Engineer: A methionine lies among branched hydrophobic side chains and acidic residues at a mostly helical site on our target, a RelE/ParE family toxin from a Pseudomonadota type II toxin-antitoxin system.

The target is: MTTAKVIFGPEVDAAMVRLIDFVSVDEIPDVVHFLEQVQTRLVKALATFPQSGAPFQGDVRMFAVSGYTFLYEYHAPTNEVHILSMIAPGQDWR

The starting nanobody, numbered sequentially rather than by an antibody scheme, is: DVQLVESGGGLVQPGGSLRLSCAASESISRFMEIAWYRQGPGEQRELVAVILLLNRTKYADSVKGRFTISRDNAKNMVYLLMSNLRPEDTAVYYCNRSTDGPWGQGTQVTVSS

Analyst: Every structure and effect on binding here comes from a model's prediction of the interface, not from measurement.

Engineer: What does the binder mutation Lys58Phe do?

Analyst: Lys58, in CDR2, forms a salt bridge and a backbone hydrogen bond with target Asp21, and touches Val25 and Ile28. Replacing it is computed to be unfavorable. Phenylalanine meets those residues and Ile20 but forms neither polar bond, which probably outweighs the added contact.

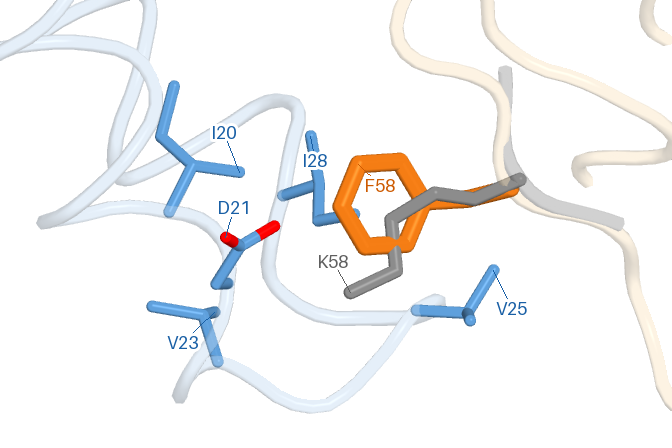
Lys58Phe, old side chain gray and new orange, with target Ile20, Asp21, Val25 and Ile28 in blue. Each close-up shows one of several predicted models, with close polar atoms joined by dashes; the text goes by what most predictions agree on, which may be fewer bonds.

Engineer: And Leu53His, Lys58Val and Ser98Gln together?

Analyst: Besides Lys58's contacts, CDR2's Leu53 touches target Asp13, and CDR3's Ser98 touches Pro29 and Val32. The variant is expected to be a far weaker binder. It cannot be placed reliably, so the cause is unclear.

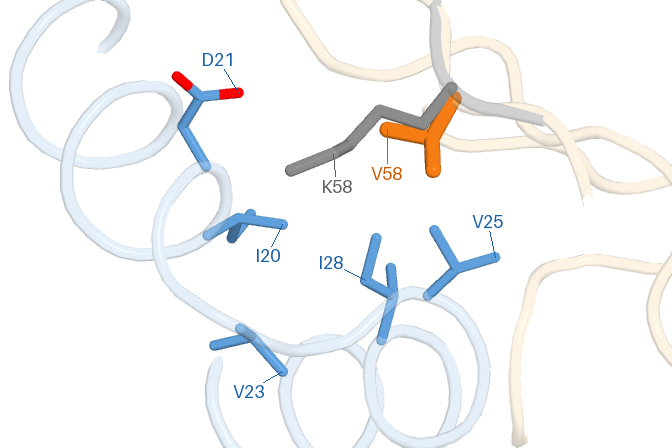
Lys58Val laid onto the parent's pose, near target Asp21, Val25 and Ile28.

Engineer: What about Arg56Lys, Arg97Leu and Asp100Phe?

Analyst: CDR2's Arg56 touches target Val17 and pairs with Asp21. In CDR3, Arg97 pairs with target Glu36 and Asp100 grazes His33. The combination is computed to be unfavorable. Lys56 keeps both contacts and Phe100 rests on His33, but Leu97 loses the salt bridge, one possible cause.

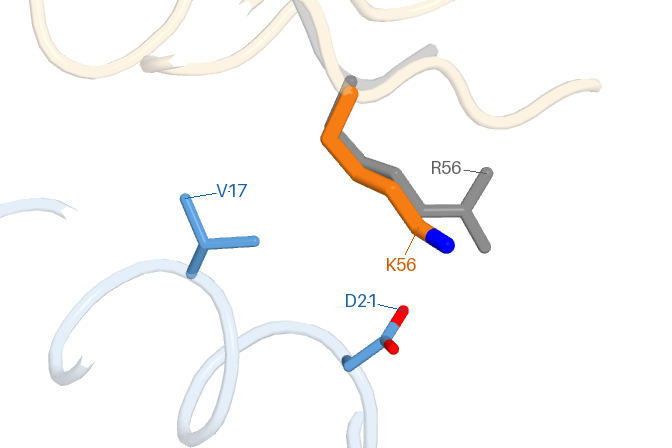
Arg56Lys beside target Val17 and Asp21.

Engineer: And Arg97Leu alone?

Analyst: Arg97's partner is target Glu36. This variant is expected to be a weaker binder. Leucine finds no lasting contact, and binder Arg30 loses its salt bridge to target Asp13, suggesting that charge pairing matters.

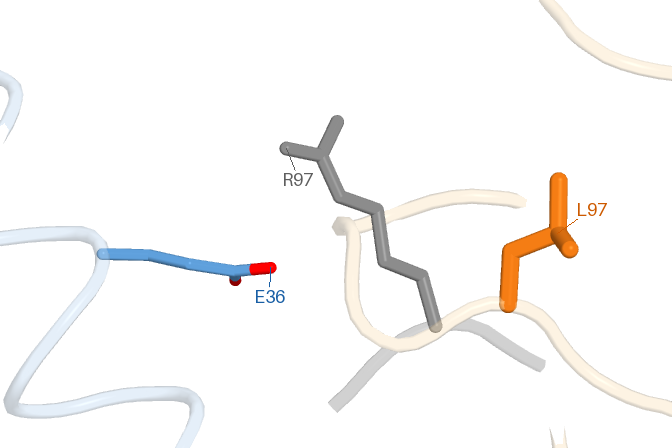
Arg97Leu beside target Glu36.

Engineer: How does Ser98Asn fare?

Analyst: Ser98 lies against target Pro29 and Val32. The mutation is computed to be neutral, so it is not kept. Asparagine exchanges those contacts for a hydrogen bond to Glu36, apparently an even trade.

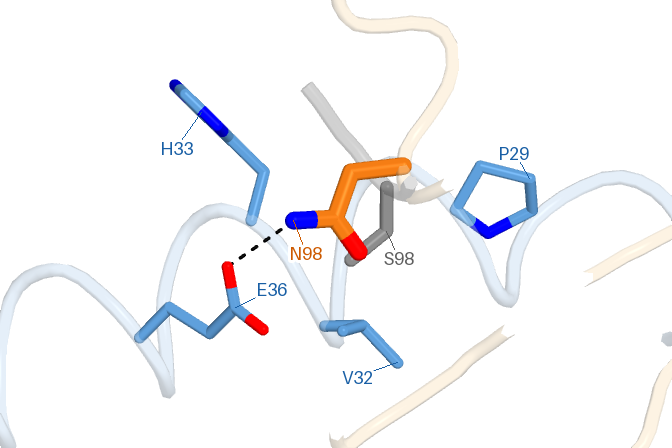
Ser98Asn with target Pro29, Val32 and Glu36.

Engineer: What happens with Lys58Tyr?

Analyst: The lysine bonds to target Asp21 while lying across Val25 and Ile28. Tyrosine is computed to be strongly unfavorable. It touches Ile20, Val25 and Ile28 and hydrogen-bonds to Asp21. As with phenylalanine, binder Met32 loses target Ile20, so a rigid, uncharged ring may disturb the fit.

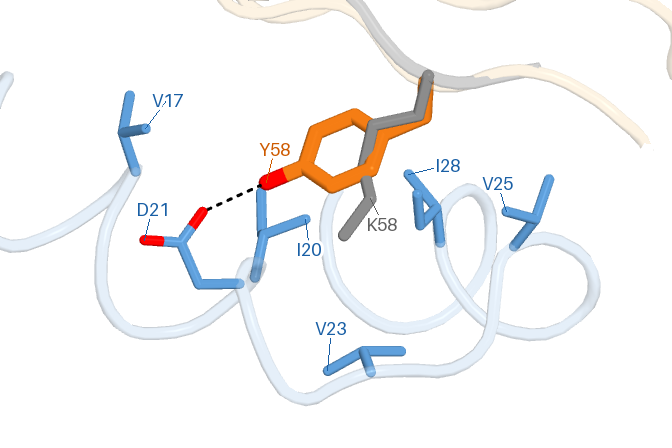
Lys58Tyr among target Ile20, Asp21, Val25 and Ile28.

Engineer: Suppose Arg30Leu, Glu33Arg and Thr99Ala come together?

Analyst: In CDR1, Arg30 pairs with target Asp13 and Glu33 touches Val32; CDR3's Thr99 touches target His33. The result is expected to be a much weaker binder. Losing the charge pair could contribute, but the pose is too uncertain to tell.

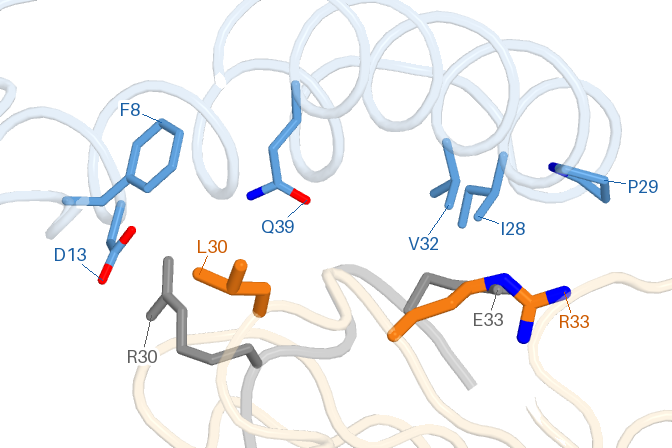
Glu33Arg and Arg30Leu with target Phe8, Asp13, Val32 and Gln39.

Engineer: What does Met32Leu change?

Analyst: Met32, in CDR1, nestles among target Met16, Ile20, Val32, Leu35 and Glu36. The swap is computed to be about neutral, and methionine stays. Leucine reaches the same residues, plausibly because it is similarly sized and hydrophobic.

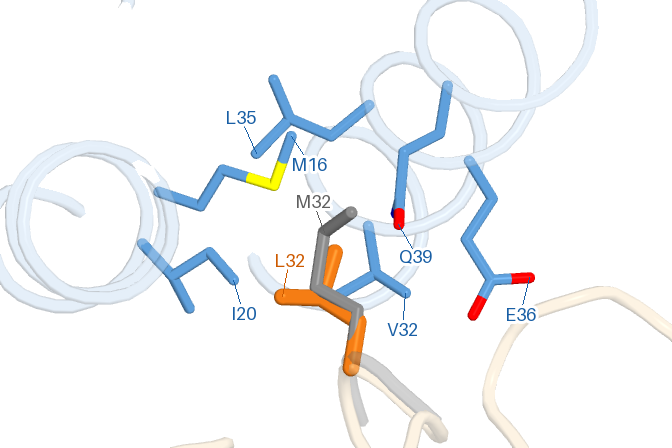
Met32Leu among target Met16, Ile20, Val32 and Leu35.

Engineer: And a trial combining Arg30Ile, Leu52Tyr and Arg97Glu?

Analyst: The arginines pair with target Asp13 and Glu36, and CDR2's Leu52 touches target Ile20. This set is computed to be highly unfavorable. No dependable pose emerges, though removing two positive charges and adding a negative one probably suits this acidic surface poorly.

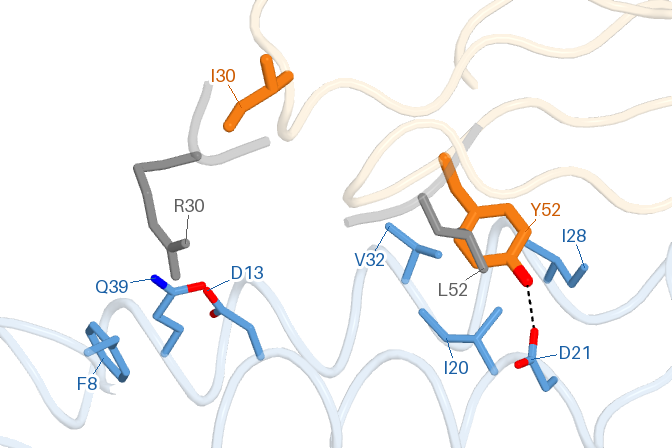
Leu52Tyr and Arg30Ile with target Phe8, Asp13, Ile20 and Asp21.

Engineer: How about Met32Ile?

Analyst: Methionine occupies the target's hydrophobic patch around Met16, Ile20 and Val32. The variant is expected to be a stronger binder and becomes the parent sequence. Isoleucine gives up Ile20 but adds a backbone hydrogen bond with Glu36. Binder Arg30 now touches target Phe8 and hydrogen-bonds to Gln39, although binder Leu47 and Lys58 lose some contacts. Branching near the backbone may seat CDR1 better.

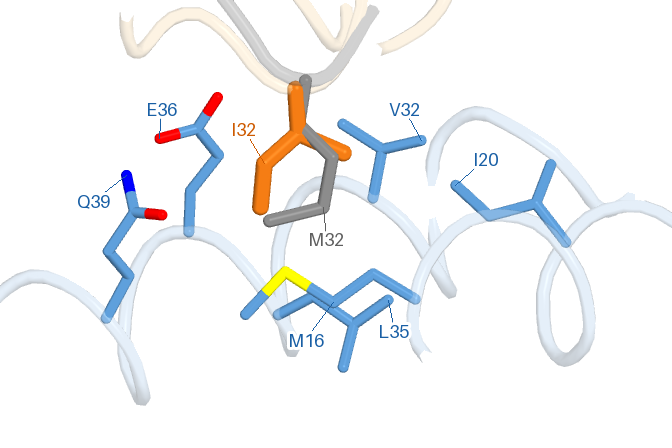
Met32Ile among target Met16, Val32, Glu36 and Gln39.

Engineer: From there, what does Ile32Tyr do?

Analyst: Ile32 contacts target Met16, Val32, Leu35 and Glu36. The mutation is computed to be strongly unfavorable. Tyrosine hydrogen-bonds to Gln39 but loses Leu35 and the backbone bond, while binder Arg30 loses its bonds to Gln39. The ring is probably too bulky.

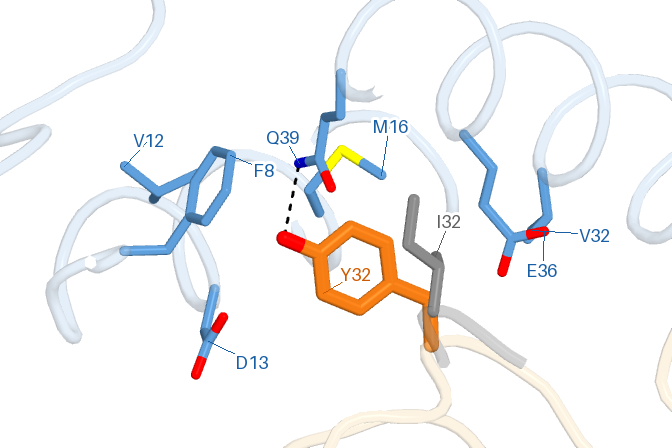
Ile32Tyr with target Met16, Val32, Glu36 and Gln39.

Engineer: What of Ser29Asp, Lys58Arg and Thr99Ser?

Analyst: Here binder Ser29 and Thr99 have no consistent target contact, while Lys58 pairs with target Asp21 and touches Ile28. Together the mutations are computed to be favorable, and all three join the parent sequence. Arg58 trades the salt bridge for hydrogen bonds to the target backbone at Ile20 and Val23, and lies against Val25 and Ile28. Asp29, in CDR1, stays unengaged, Ser99 brushes target Pro29, and binder Ser98 gains a hydrogen bond to Glu36. Arginine's multiple donors may explain the gain, but its effect is not isolated.

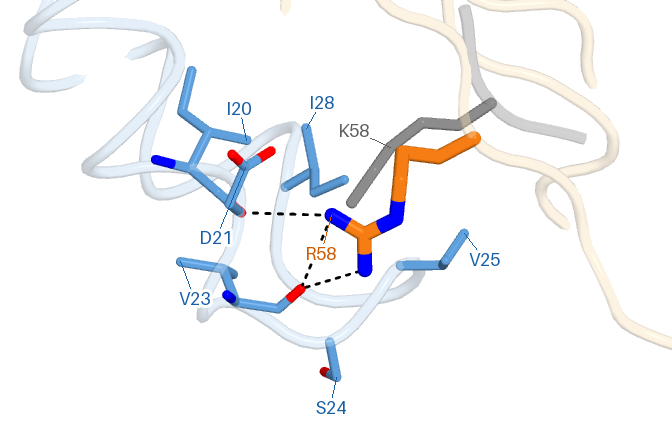
Lys58Arg with target Ile20, Val23, Val25 and Ile28.

Engineer: And Glu33Asn, Leu54Met and Arg58Lys?

Analyst: Glu33 touches target Val32, CDR2's Leu54 touches Asp13 and Ala14, and Arg58 holds those backbone bonds. This design is expected to be a weaker binder. Asn33 and Met54 keep their predecessors' contacts, whereas Lys58 loses the Ile20 bond and Val25 contact, making it the likeliest cause, though unproven.

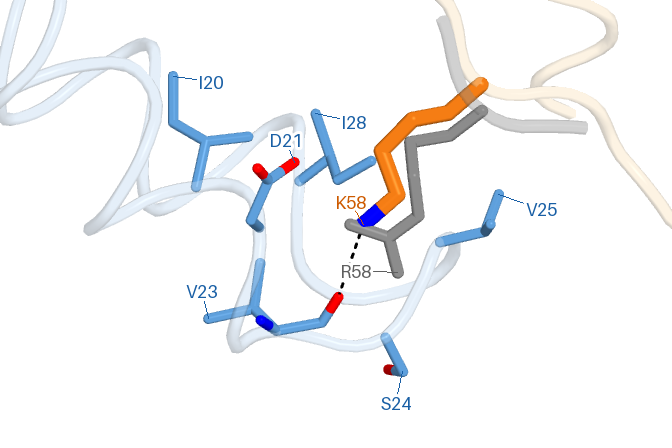
Arg58Lys with target Ile20, Val23, Val25 and Ile28.

Engineer: How does Ile32Phe compare?

Analyst: Isoleucine sits against target Met16, Val32 and Leu35, with its backbone bond to Glu36. Phenylalanine is computed to be very unfavorable. It reaches Ile20 but loses Leu35 and Glu36, and binder Arg30 lets go of target Phe8 and Gln39. Again a ring appears to unseat CDR1.

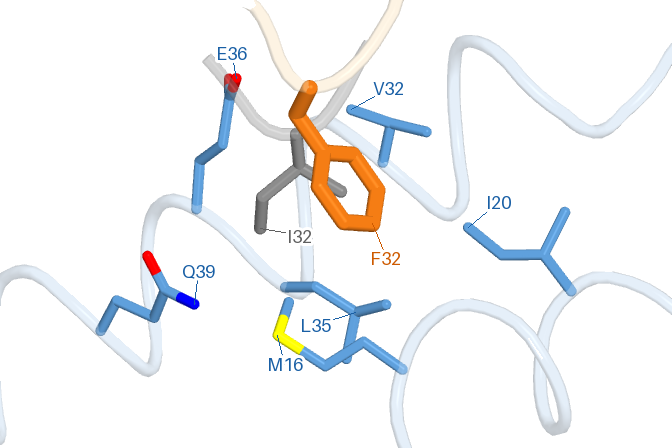
Ile32Phe among target Met16, Ile20, Val32 and Leu35.

Engineer: What about Glu33Ala?

Analyst: Glu33 rests against target Val32. With alanine, the design is expected to be a stronger binder, and it becomes the parent sequence. Ala33 keeps that contact and binder Val50 gains target Ile28, though binder Ser98 loses its bond to Glu36. A small nonpolar group probably suits this hydrophobic spot better than an unpaired charge.

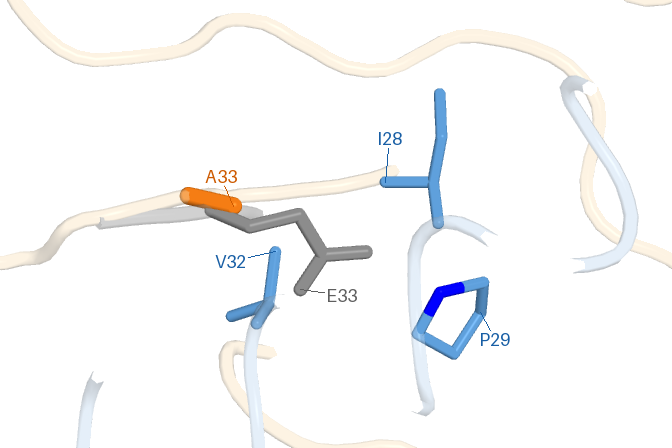
Glu33Ala near target Ile28, Pro29 and Val32.

Engineer: And Arg56Lys by itself?

Analyst: Arg56 touches target Val17 and pairs with Asp21. The change is computed to be roughly neutral, so arginine remains. Lysine keeps only Val17, while binder Asp100 gains a hydrogen bond to target His33. The salt bridge may be dispensable, or its loss offset.

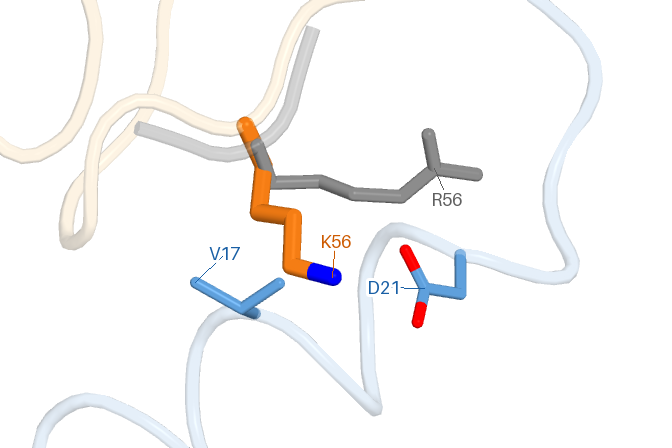
Arg56Lys alongside target Val17 and Asp21.

Engineer: Which design is best overall?

Analyst: The one carrying Ser29Asp, Met32Ile, Glu33Ala, Lys58Arg and Thr99Ser. Its interface is confidently predicted, and it is expected to be a far stronger binder than the start.

Its sequence is: DVQLVESGGGLVQPGGSLRLSCAASESIDRFIAIAWYRQGPGEQRELVAVILLLNRTRYADSVKGRFTISRDNAKNMVYLLMSNLRPEDTAVYYCNRSSDGPWGQGTQVTVSS

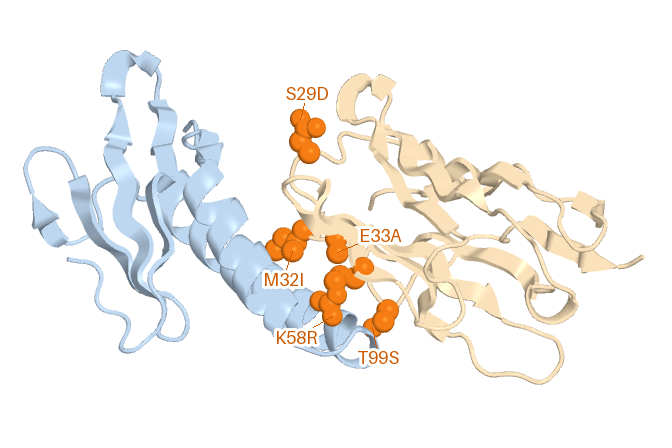
The final complex, target pale blue and binder pale orange, with side chains that differ from the start as orange spheres.

Engineer: So what does this target want from a binder?

Analyst: The predictions favor an aliphatic center with positive charges around it. At binder position 32 they prefer isoleucine, against target Met16, Val32 and Leu35, with a small alanine next door at 33. They favor Arg97 opposite target Glu36. On evidence from combined mutations only, they also favor Arg30 reaching target Asp13 and Gln39, and Arg58 bonding to the target backbone. Binder leucines 52 to 54 cover the target helix from Asp13 to Ile20, though none is tested alone, while positions 56 and 98 tolerate lysine and asparagine respectively. The predictions argue against aromatic rings at 32 or 58, and against stripping positive charge from positions facing target Asp13 and Glu36.